The target is YbgC, a bacterial acyl-CoA thioester hydrolase. The site considered here takes in the edge of a β-sheet, a neighbouring helix and nearby loops.

Target sequence: MKFTPKLSSFSIPVRIYYEDTDAGGVVYYANYLKFLERCRSEWLRAIGYRQADLLRDPGIAFVVRSVQVDFLKAARLDDQLLVDLEVEKISRVQVFFRQAIRRADESVAGGSVDLLGAAVQIVCVNSAQMKPTSIPAFLRSQLEALQ

The starting design is a 75-residue minibinder: SRVTIYPADGGGVLVSVEKPDGTVVDAYVADGKVDATRRRRRRDDDSRRLYRDFSSFSDEQWRLLNEAIREAMRS

Here is the predicted structure of the unmutated complex.
Amino acid sequence: MKFTPKLSSFSIPVRIYYEDTDAGGVVYYANYLKFLERCRSEWLRAIGYRQADLLRDPGIAFVVRSVQVDFLKAARLDDQLLVDLEVEKISRVQVFFRQAIRRADESVAGGSVDLLGAAVQIVCVNSAQMKPTSIPAFLRSQLEALQ
Amino acid sequence: SRVTIYPADGGGVLVSVEKPDGTVVDAYVADGKVDATRRRRRRDDDSRRLYRDFSSFSDEQWRLLNEAIREAMRS
């Protein structure tokens, strides 16, 4: 089995529809943030966990401390996007994700065009008090595989 | 342009946009409204350290965040 954990260990496809675009025909800035978050949620699901279940047991949530986005090019109606997820750094209570959004494009080398890069700082909190708490070992192991 | 989004006091959100020429424009979202024109900042003054669950944003909160980003990008 081939294992390539660092460059493209997780991605999701996103198709752009009319509802995603403004009057100028480009995707709303905030929608890119939704796509980034959706990718993180889908990764969690792919490794066997749902956010709602983690809220109950072991009673944790992952909350945003900051999102930094470098916008390069806009997405438009009918674009097929690829949303990537990597982990840059993990502390006891924080995850520093590195994400990107690309547009699929068969006409270019590599098959895609970069639309944005993002750095997302996430904090693991207990859901009862919303205070930082240690990332559970089972999640830490999976996050380390994305490094 | 580089956009950085932070949680802010009162359950709000601060949007900071660094333009290619190095200028920084801030916009603040709180209390159901956008204060899209805020202040020129030294970059170290922009490093607030709060956190928020953005996944629980209502459609209104997402719309306001988008408006704040758009306004700061165009200013």

The binder's first strand pairs with target Val67, Val69 and Phe71, a loop crosses target Val63 to Arg65, and a helix lies against target Tyr28 to Lys34. All structures and outcomes here are computed, and none has been confirmed by experiment. Each step makes substitutions in the current lead, the best binder so far.

## Step 1

The variant with arginine 2 to glutamate, threonine 4 to glycine, aspartate 53 to lysine and isoleucine 69 to leucine is predicted to bind far worse than the starting design, which remains the lead. It cannot be placed reliably on the target. Binder Arg2 forms a salt bridge with target Asp70, which glutamate would be expected to repel, and glycine may loosen the pairing strand.

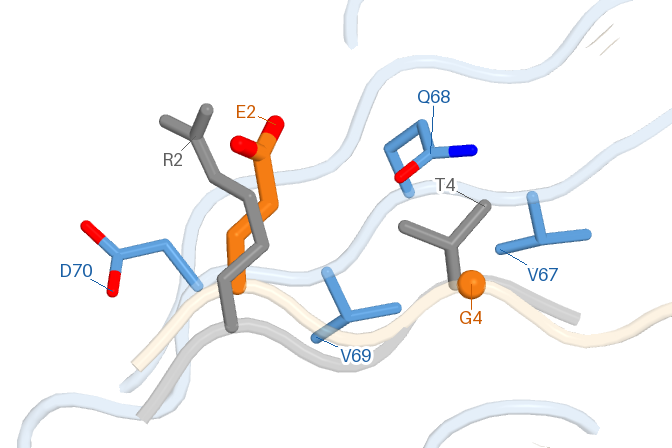
Arginine 2 to glutamate and threonine 4 to glycine near target Val67 to Asp70, with old side chains gray, new ones orange and target residues blue. Throughout, dashed lines are the polar contacts of just the one model drawn; the text follows the consensus of the predictions, so the two can differ.

## Step 2

With serine 47 to proline, arginine 48 to lysine, leucine 50 to glycine and asparagine 66 to glutamate, the modelled interaction gains strength, and this variant becomes the current lead. Like the asparagine, binder Glu66 hydrogen-bonds to the backbone of target Tyr29 and Ala30, but it rests on Tyr28 and Tyr29 instead of Tyr28 and Ala30. A carboxylate is a good partner for backbone amides, which may explain the gain. The loop substitutions make little contact, though they could contribute by reshaping the loop, where binder Arg49 leaves the like-charged target Arg65.

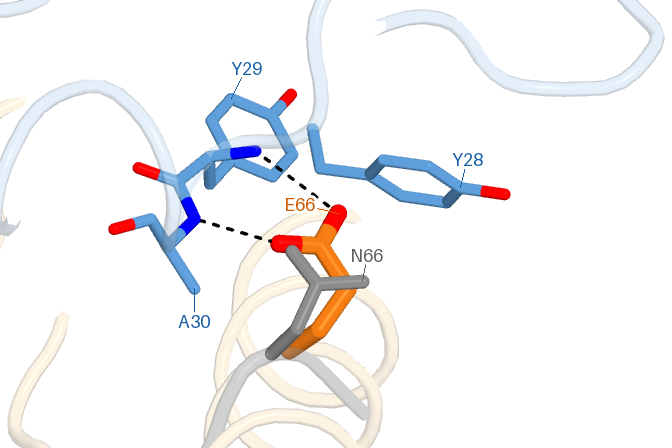
Asparagine 66 to glutamate beside target Tyr28, Tyr29 and Ala30.

## Step 3

Calculations indicate that proline 7 to asparagine, lysine 48 to asparagine, phenylalanine 54 to tyrosine and arginine 70 to alanine together disfavor complex formation. Binder Asn7 adds hydrogen bonds to the backbone of target Val64 and Arg65, Asn48 leans on that arginine, and Tyr54 stays on target Val64. However, Ala70 gives up the current lead's salt bridge to target Asp22, and binder Tyr6 leaves target Ser66. These losses may outweigh the additions.

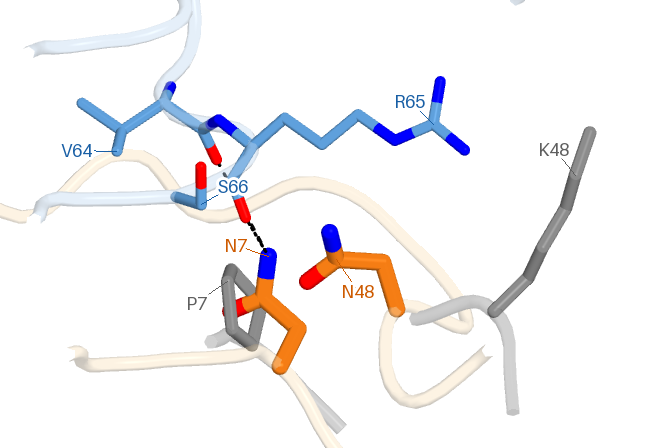
Proline 7 to asparagine and lysine 48 to asparagine near target Val64, Arg65 and Ser66.

## Step 4

What arginine 49 to isoleucine, phenylalanine 54 to methionine and serine 55 to alanine produce is tighter predicted binding, and all three are carried forward. Binder Ile49 packs against target Arg65 and Ala55 against target Glu37, where the current lead's residues make no lasting contact. Met54 takes over the phenylalanine's place on target Val64. Removing a positive charge near Arg65 plausibly helps, although no substitution is tested alone.

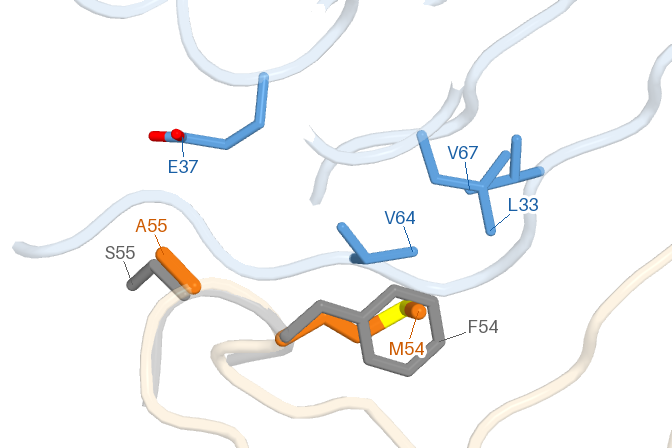
Phenylalanine 54 to methionine and serine 55 to alanine among target Leu33, Glu37, Val64 and Val67.

## Step 5

In terms of predicted binding, proline 7 to alanine with threonine 37 to serine is a setback. Binder Ala7 gains packing and a backbone hydrogen bond with target Arg65, which the proline only grazes, and binder position 37 stays off the interface. The contacts do not explain the result, though proline's rigidity may matter.

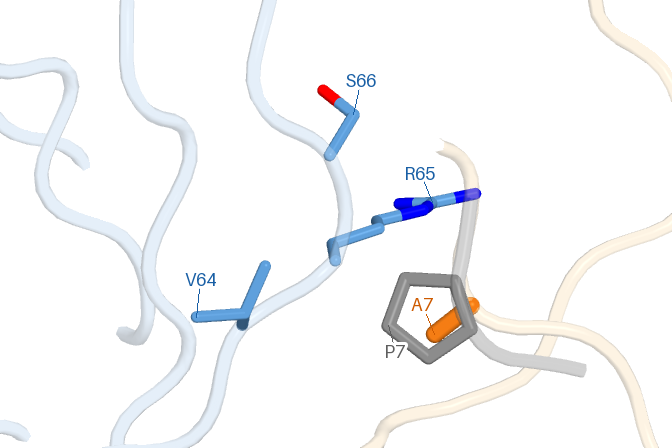
Proline 7 to alanine beside target Val64, Arg65 and Ser66.

## Step 6

The variant with threonine 4 to serine, tyrosine 51 to tryptophan, arginine 52 to phenylalanine and tryptophan 62 to glutamine is predicted to bind far worse than the current lead. Binder Trp51 keeps much of the tyrosine's packing but loses target Arg65 and the hydrogen bond to the target Met130 backbone. Gln62 hydrogen-bonds to target Lys34 but no longer covers Ala30 and Leu33, and Ser4 only brushes target Gln68. Phe52 keeps its backbone bond to target Val64. Lost nonpolar coverage is a likely cost, especially as binder Ile5 also leaves target Leu33.

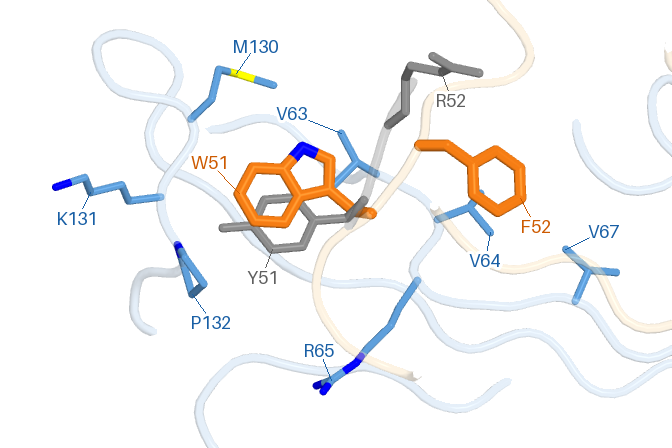
Tyrosine 51 to tryptophan and arginine 52 to phenylalanine near target Val63 to Arg65 and Met130 to Pro132.

## Step 7

With alanine 36 to isoleucine, methionine 54 to phenylalanine, glutamate 66 to aspartate and arginine 70 to glutamate, the modelled interaction loses strength. Binder Glu70 still touches target Tyr29, but replaces the salt-bridge partner of target Asp22 with a like charge, a probable penalty. Asp66 keeps the backbone hydrogen bonds while its packing shifts from target Tyr29 to Ala30. Phe54 stays on target Val64, Ile36 makes no contact, and binder Ala55 leaves target Glu37.

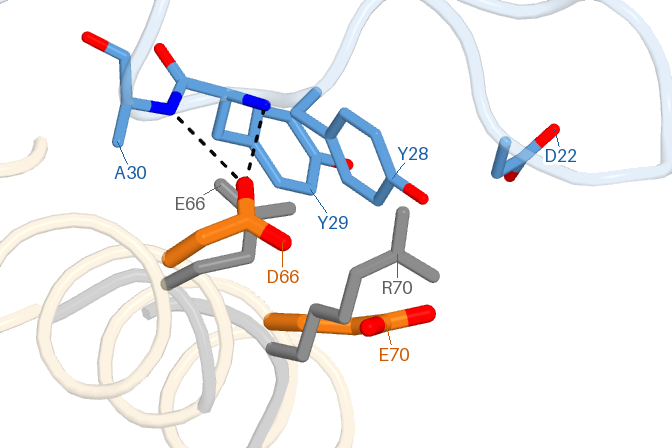
Glutamate 66 to aspartate and arginine 70 to glutamate near target Asp22 and Tyr28 to Ala30.

## Step 8

Calculations indicate that arginine 2 to tyrosine, isoleucine 69 to glutamate and methionine 73 to phenylalanine strongly disfavor complex formation. No dependable bound structure emerges. Tyrosine cannot form the salt bridge with target Asp70, and glutamate puts a charge where binder Ile69, alongside Met73, offers a nonpolar surface to target Tyr29. Either could be costly.

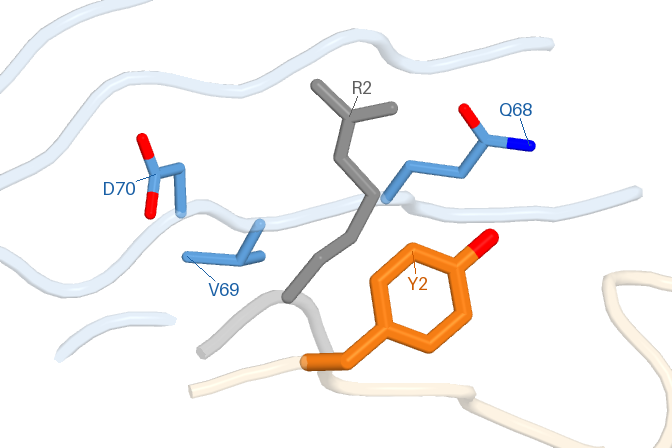
Arginine 2 to tyrosine beside target Gln68, Val69 and Asp70.

## Step 9

What valine 3 to alanine, leucine 65 to isoleucine and glutamate 66 to aspartate produce is weaker predicted binding. Binder Ala3 retains its backbone bond to target Val69 and its contact with Phe71, while Ile65, like the leucine, just grazes target Leu33. Asp66 again trades target Tyr29 for Ala30. Both aspartate variants fall behind, suggesting that glutamate's extra length is useful, although the smaller side chain at position 3 may also count.

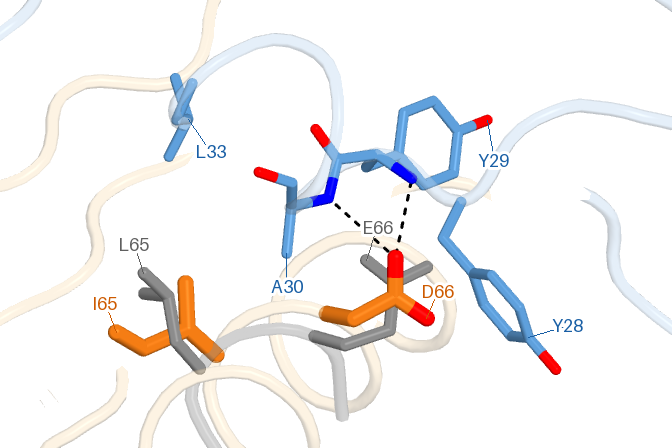
Glutamate 66 to aspartate and leucine 65 to isoleucine near target Tyr28 to Ala30 and Leu33.

## Step 10

In terms of predicted binding, aspartate 9 to proline with glycine 11 to aspartate is an improvement, and this variant becomes the current lead. Neither binder position contacts the target before or after, and binder Ile49 loses its packing on target Arg65, so the contacts offer no explanation. The pair may steady the loop that follows the pairing strand.

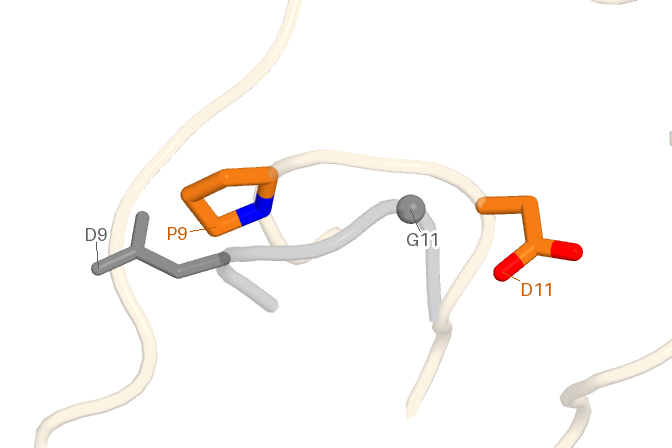
Aspartate 9 to proline and glycine 11 to aspartate, with no target residue close enough to draw.

## Step 11

The variant with arginine 2 to glutamate, valine 3 to isoleucine, glutamate 66 to leucine and arginine 70 to aspartate is predicted to bind far worse than the current lead. Binder Glu2 hydrogen-bonds to target Gln68, and Ile3 keeps the valine's contacts. The salt bridges to target Asp70 and Asp22 are gone, however, and Leu66 cannot hydrogen-bond to the backbone of target Tyr29 and Ala30. Losing these polar anchors together probably explains the large drop.

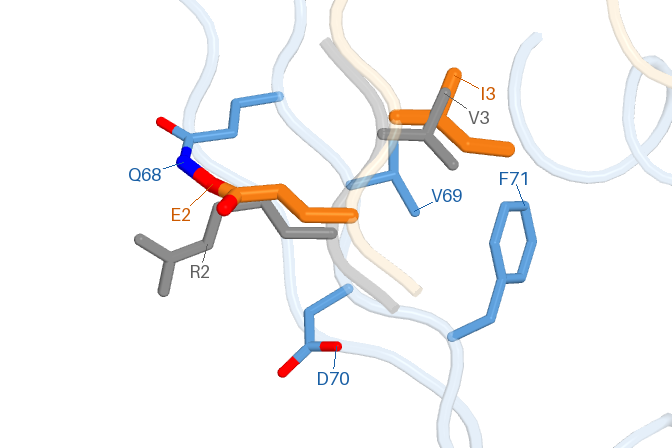
Valine 3 to isoleucine and arginine 2 to glutamate along target Gln68 to Phe71.

## Step 12

With glutamate 18 to asparagine and methionine 73 to leucine, the modelled interaction keeps about the same strength, and the current lead stays. Binder position 18 is off the interface, and Leu73 rests on target Tyr29 as the methionine does. Either nonpolar side chain appears to serve.

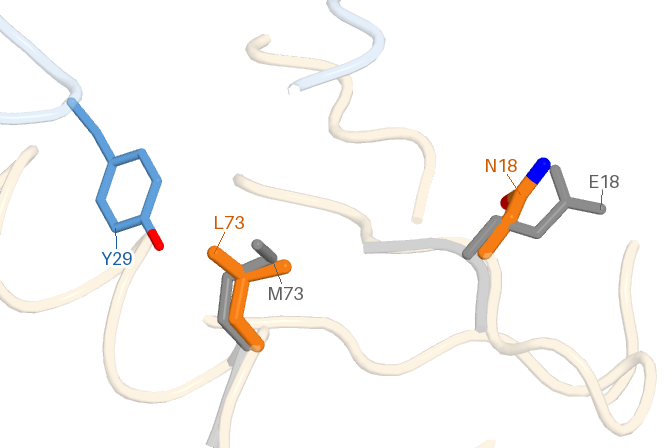
Methionine 73 to leucine and glutamate 18 to asparagine, shown with target Tyr29.

## Step 13

Calculations indicate that isoleucine 5 to leucine, tyrosine 6 to tryptophan, tryptophan 62 to phenylalanine and glutamate 66 to lysine strongly disfavor complex formation. The variant has no trustworthy placement. In the current lead, Ile5 and Trp62 share target Leu33, and Tyr6 lies on target Ser66, so these shape changes could disturb the fit. Lysine also cannot accept hydrogen bonds through its side chain as binder Glu66 can.

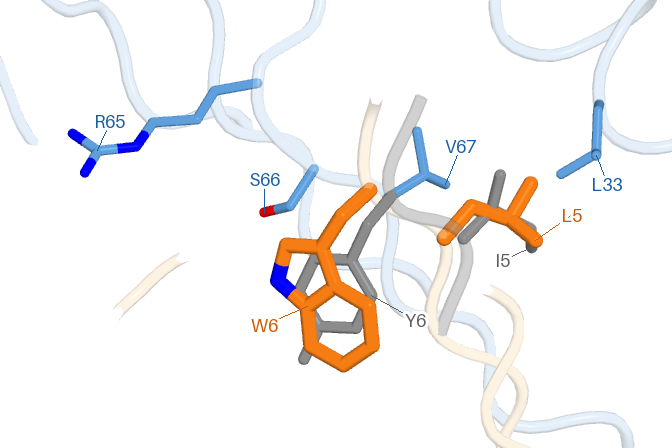
Isoleucine 5 to leucine and tyrosine 6 to tryptophan near target Leu33 and Arg65 to Val67.

## Step 14

What serine 1 to valine and tyrosine 51 to lysine produce is much weaker predicted binding. Binder Val1 preserves the backbone bond to target Phe71, which points to position 51 as the likelier cause. Binder Tyr51 packs against target Val63, Arg65, Val125 and Pro132 and hydrogen-bonds to the Met130 backbone, whereas lysine merely brushes Met130. A flexible, positive side chain seems ill suited to this largely nonpolar patch.

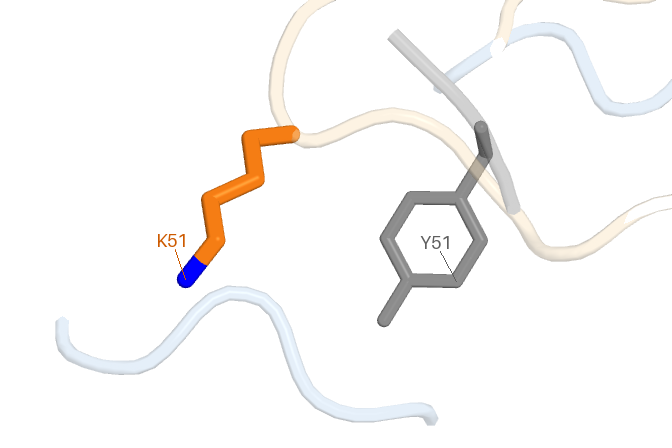
Tyrosine 51 to lysine, with the old binder laid onto the new pose and no target residue close enough to draw.

## Step 15

In terms of predicted binding, the combination of isoleucine 5 to valine, proline 7 to arginine and glutamate 66 to phenylalanine is a large setback. Its position on the target is uncertain. Phenylalanine cannot make binder Glu66's hydrogen bonds, valine may fall short of target Leu33, and arginine brings a positive charge near target Arg65.

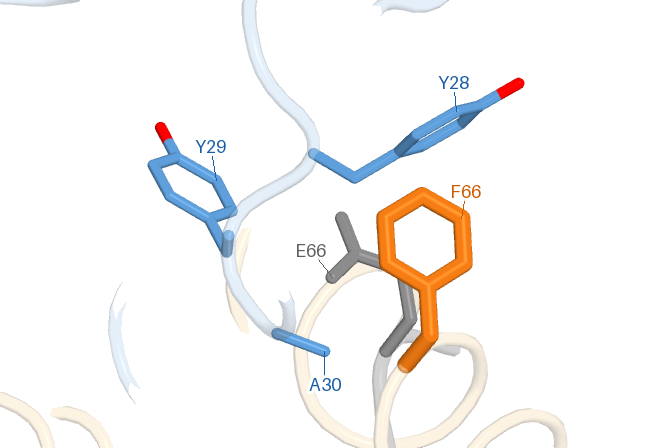
Glutamate 66 to phenylalanine beside target Tyr28, Tyr29 and Ala30.

## Step 16

The variant with arginine 2 to glutamate, proline 7 to asparagine and glycine 50 to serine is predicted to bind far worse than the current lead. Binder Glu2 again exchanges the salt bridge to target Asp70 for a hydrogen bond to Gln68. Asn7 bonds to the target Val64 backbone, and Ser50 makes no lasting contact. Binder Asp46 gains a salt bridge to target Arg65, but binder Tyr51 and Arg52 lose their hydrogen bonds to target Met130 and Val64. A displaced loop may therefore add to the cost of the charge reversal.

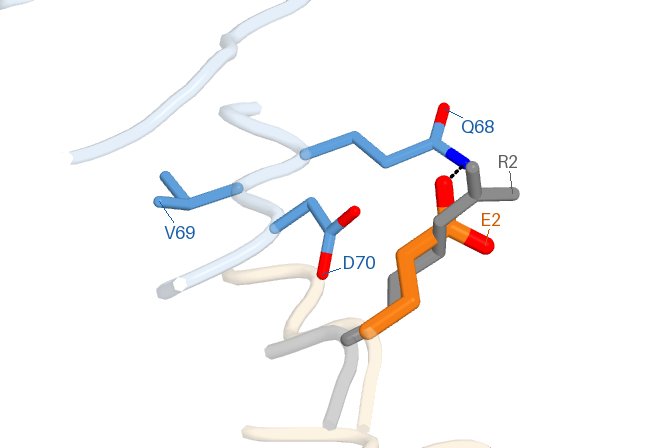
Arginine 2 to glutamate beside target Gln68, Val69 and Asp70.

## Step 17

With arginine 2 to leucine, valine 3 to leucine, tyrosine 51 to glutamate and glutamate 66 to tyrosine, the modelled interaction loses much of its strength. No reliable complex is obtained. The substitutions remove the salt-bridge partner of target Asp70, the ring against target Val63 and Pro132, and the carboxylate at target Tyr29 and Ala30, so the damage may be spread across the interface.

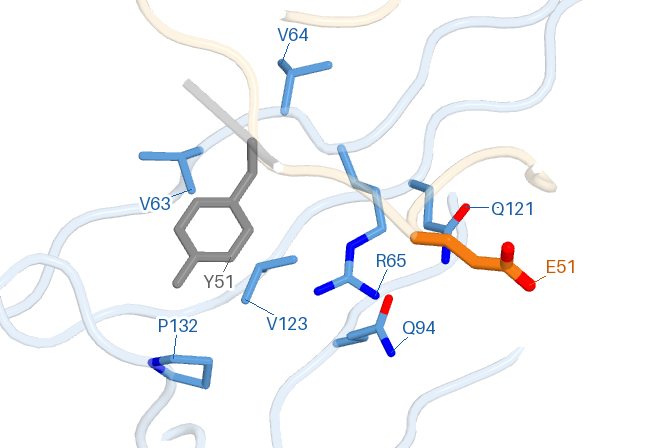
Tyrosine 51 to glutamate near target Val63, Arg65, Val123 and Pro132, with the variant laid onto the earlier design's pose.

## What the predictions favor

The best design comes from step 10 and carries the substitutions of steps 2, 4 and 10. It is predicted to bind far better than the starting design, with a confidently modelled interface.

Final sequence: SRVTIYPAPGDGVLVSVEKPDGTVVDAYVADGKVDATRRRRRRDDDPKIGYRDMASFSDEQWRLLEEAIREAMRS

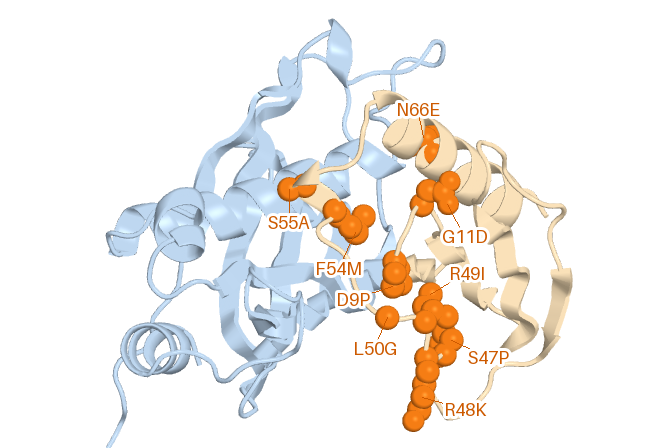
The final complex, with the target pale blue, the binder pale orange and side chains that differ from the start as orange spheres.

Most substitutions are tested in groups, so preferences at single positions are inferences. The predictions favor a binder strand paired with target Val67 to Phe71, with arginine at position 2 for target Asp70, nonpolar residues at 3 and 5 for target Phe71 and Leu33, and proline at 7. In the binder loop, they favor tyrosine at 51, combining ring packing with a hydrogen bond to target Met130, and a backbone bond from position 52 to target Val64. Met54 and Ala55 add packing on target Val64 and Glu37.

On the binder helix, the predictions favor tryptophan at 62 over target Ala30, Leu33 and Lys34, glutamate at 66 for the backbone of target Tyr29 and Ala30, and arginine at 70 for target Asp22. Target Tyr29 is best met by nonpolar residues at 69 and 73, the latter accepting methionine or leucine.

The changes to avoid are acidic residues facing target Asp70 or Asp22, charged residues at binder positions 51 and 69, and shorter, nonpolar, aromatic or positive replacements for binder Glu66. New hydrogen bonds elsewhere do not make up for losing these contacts in any of the modelled variants.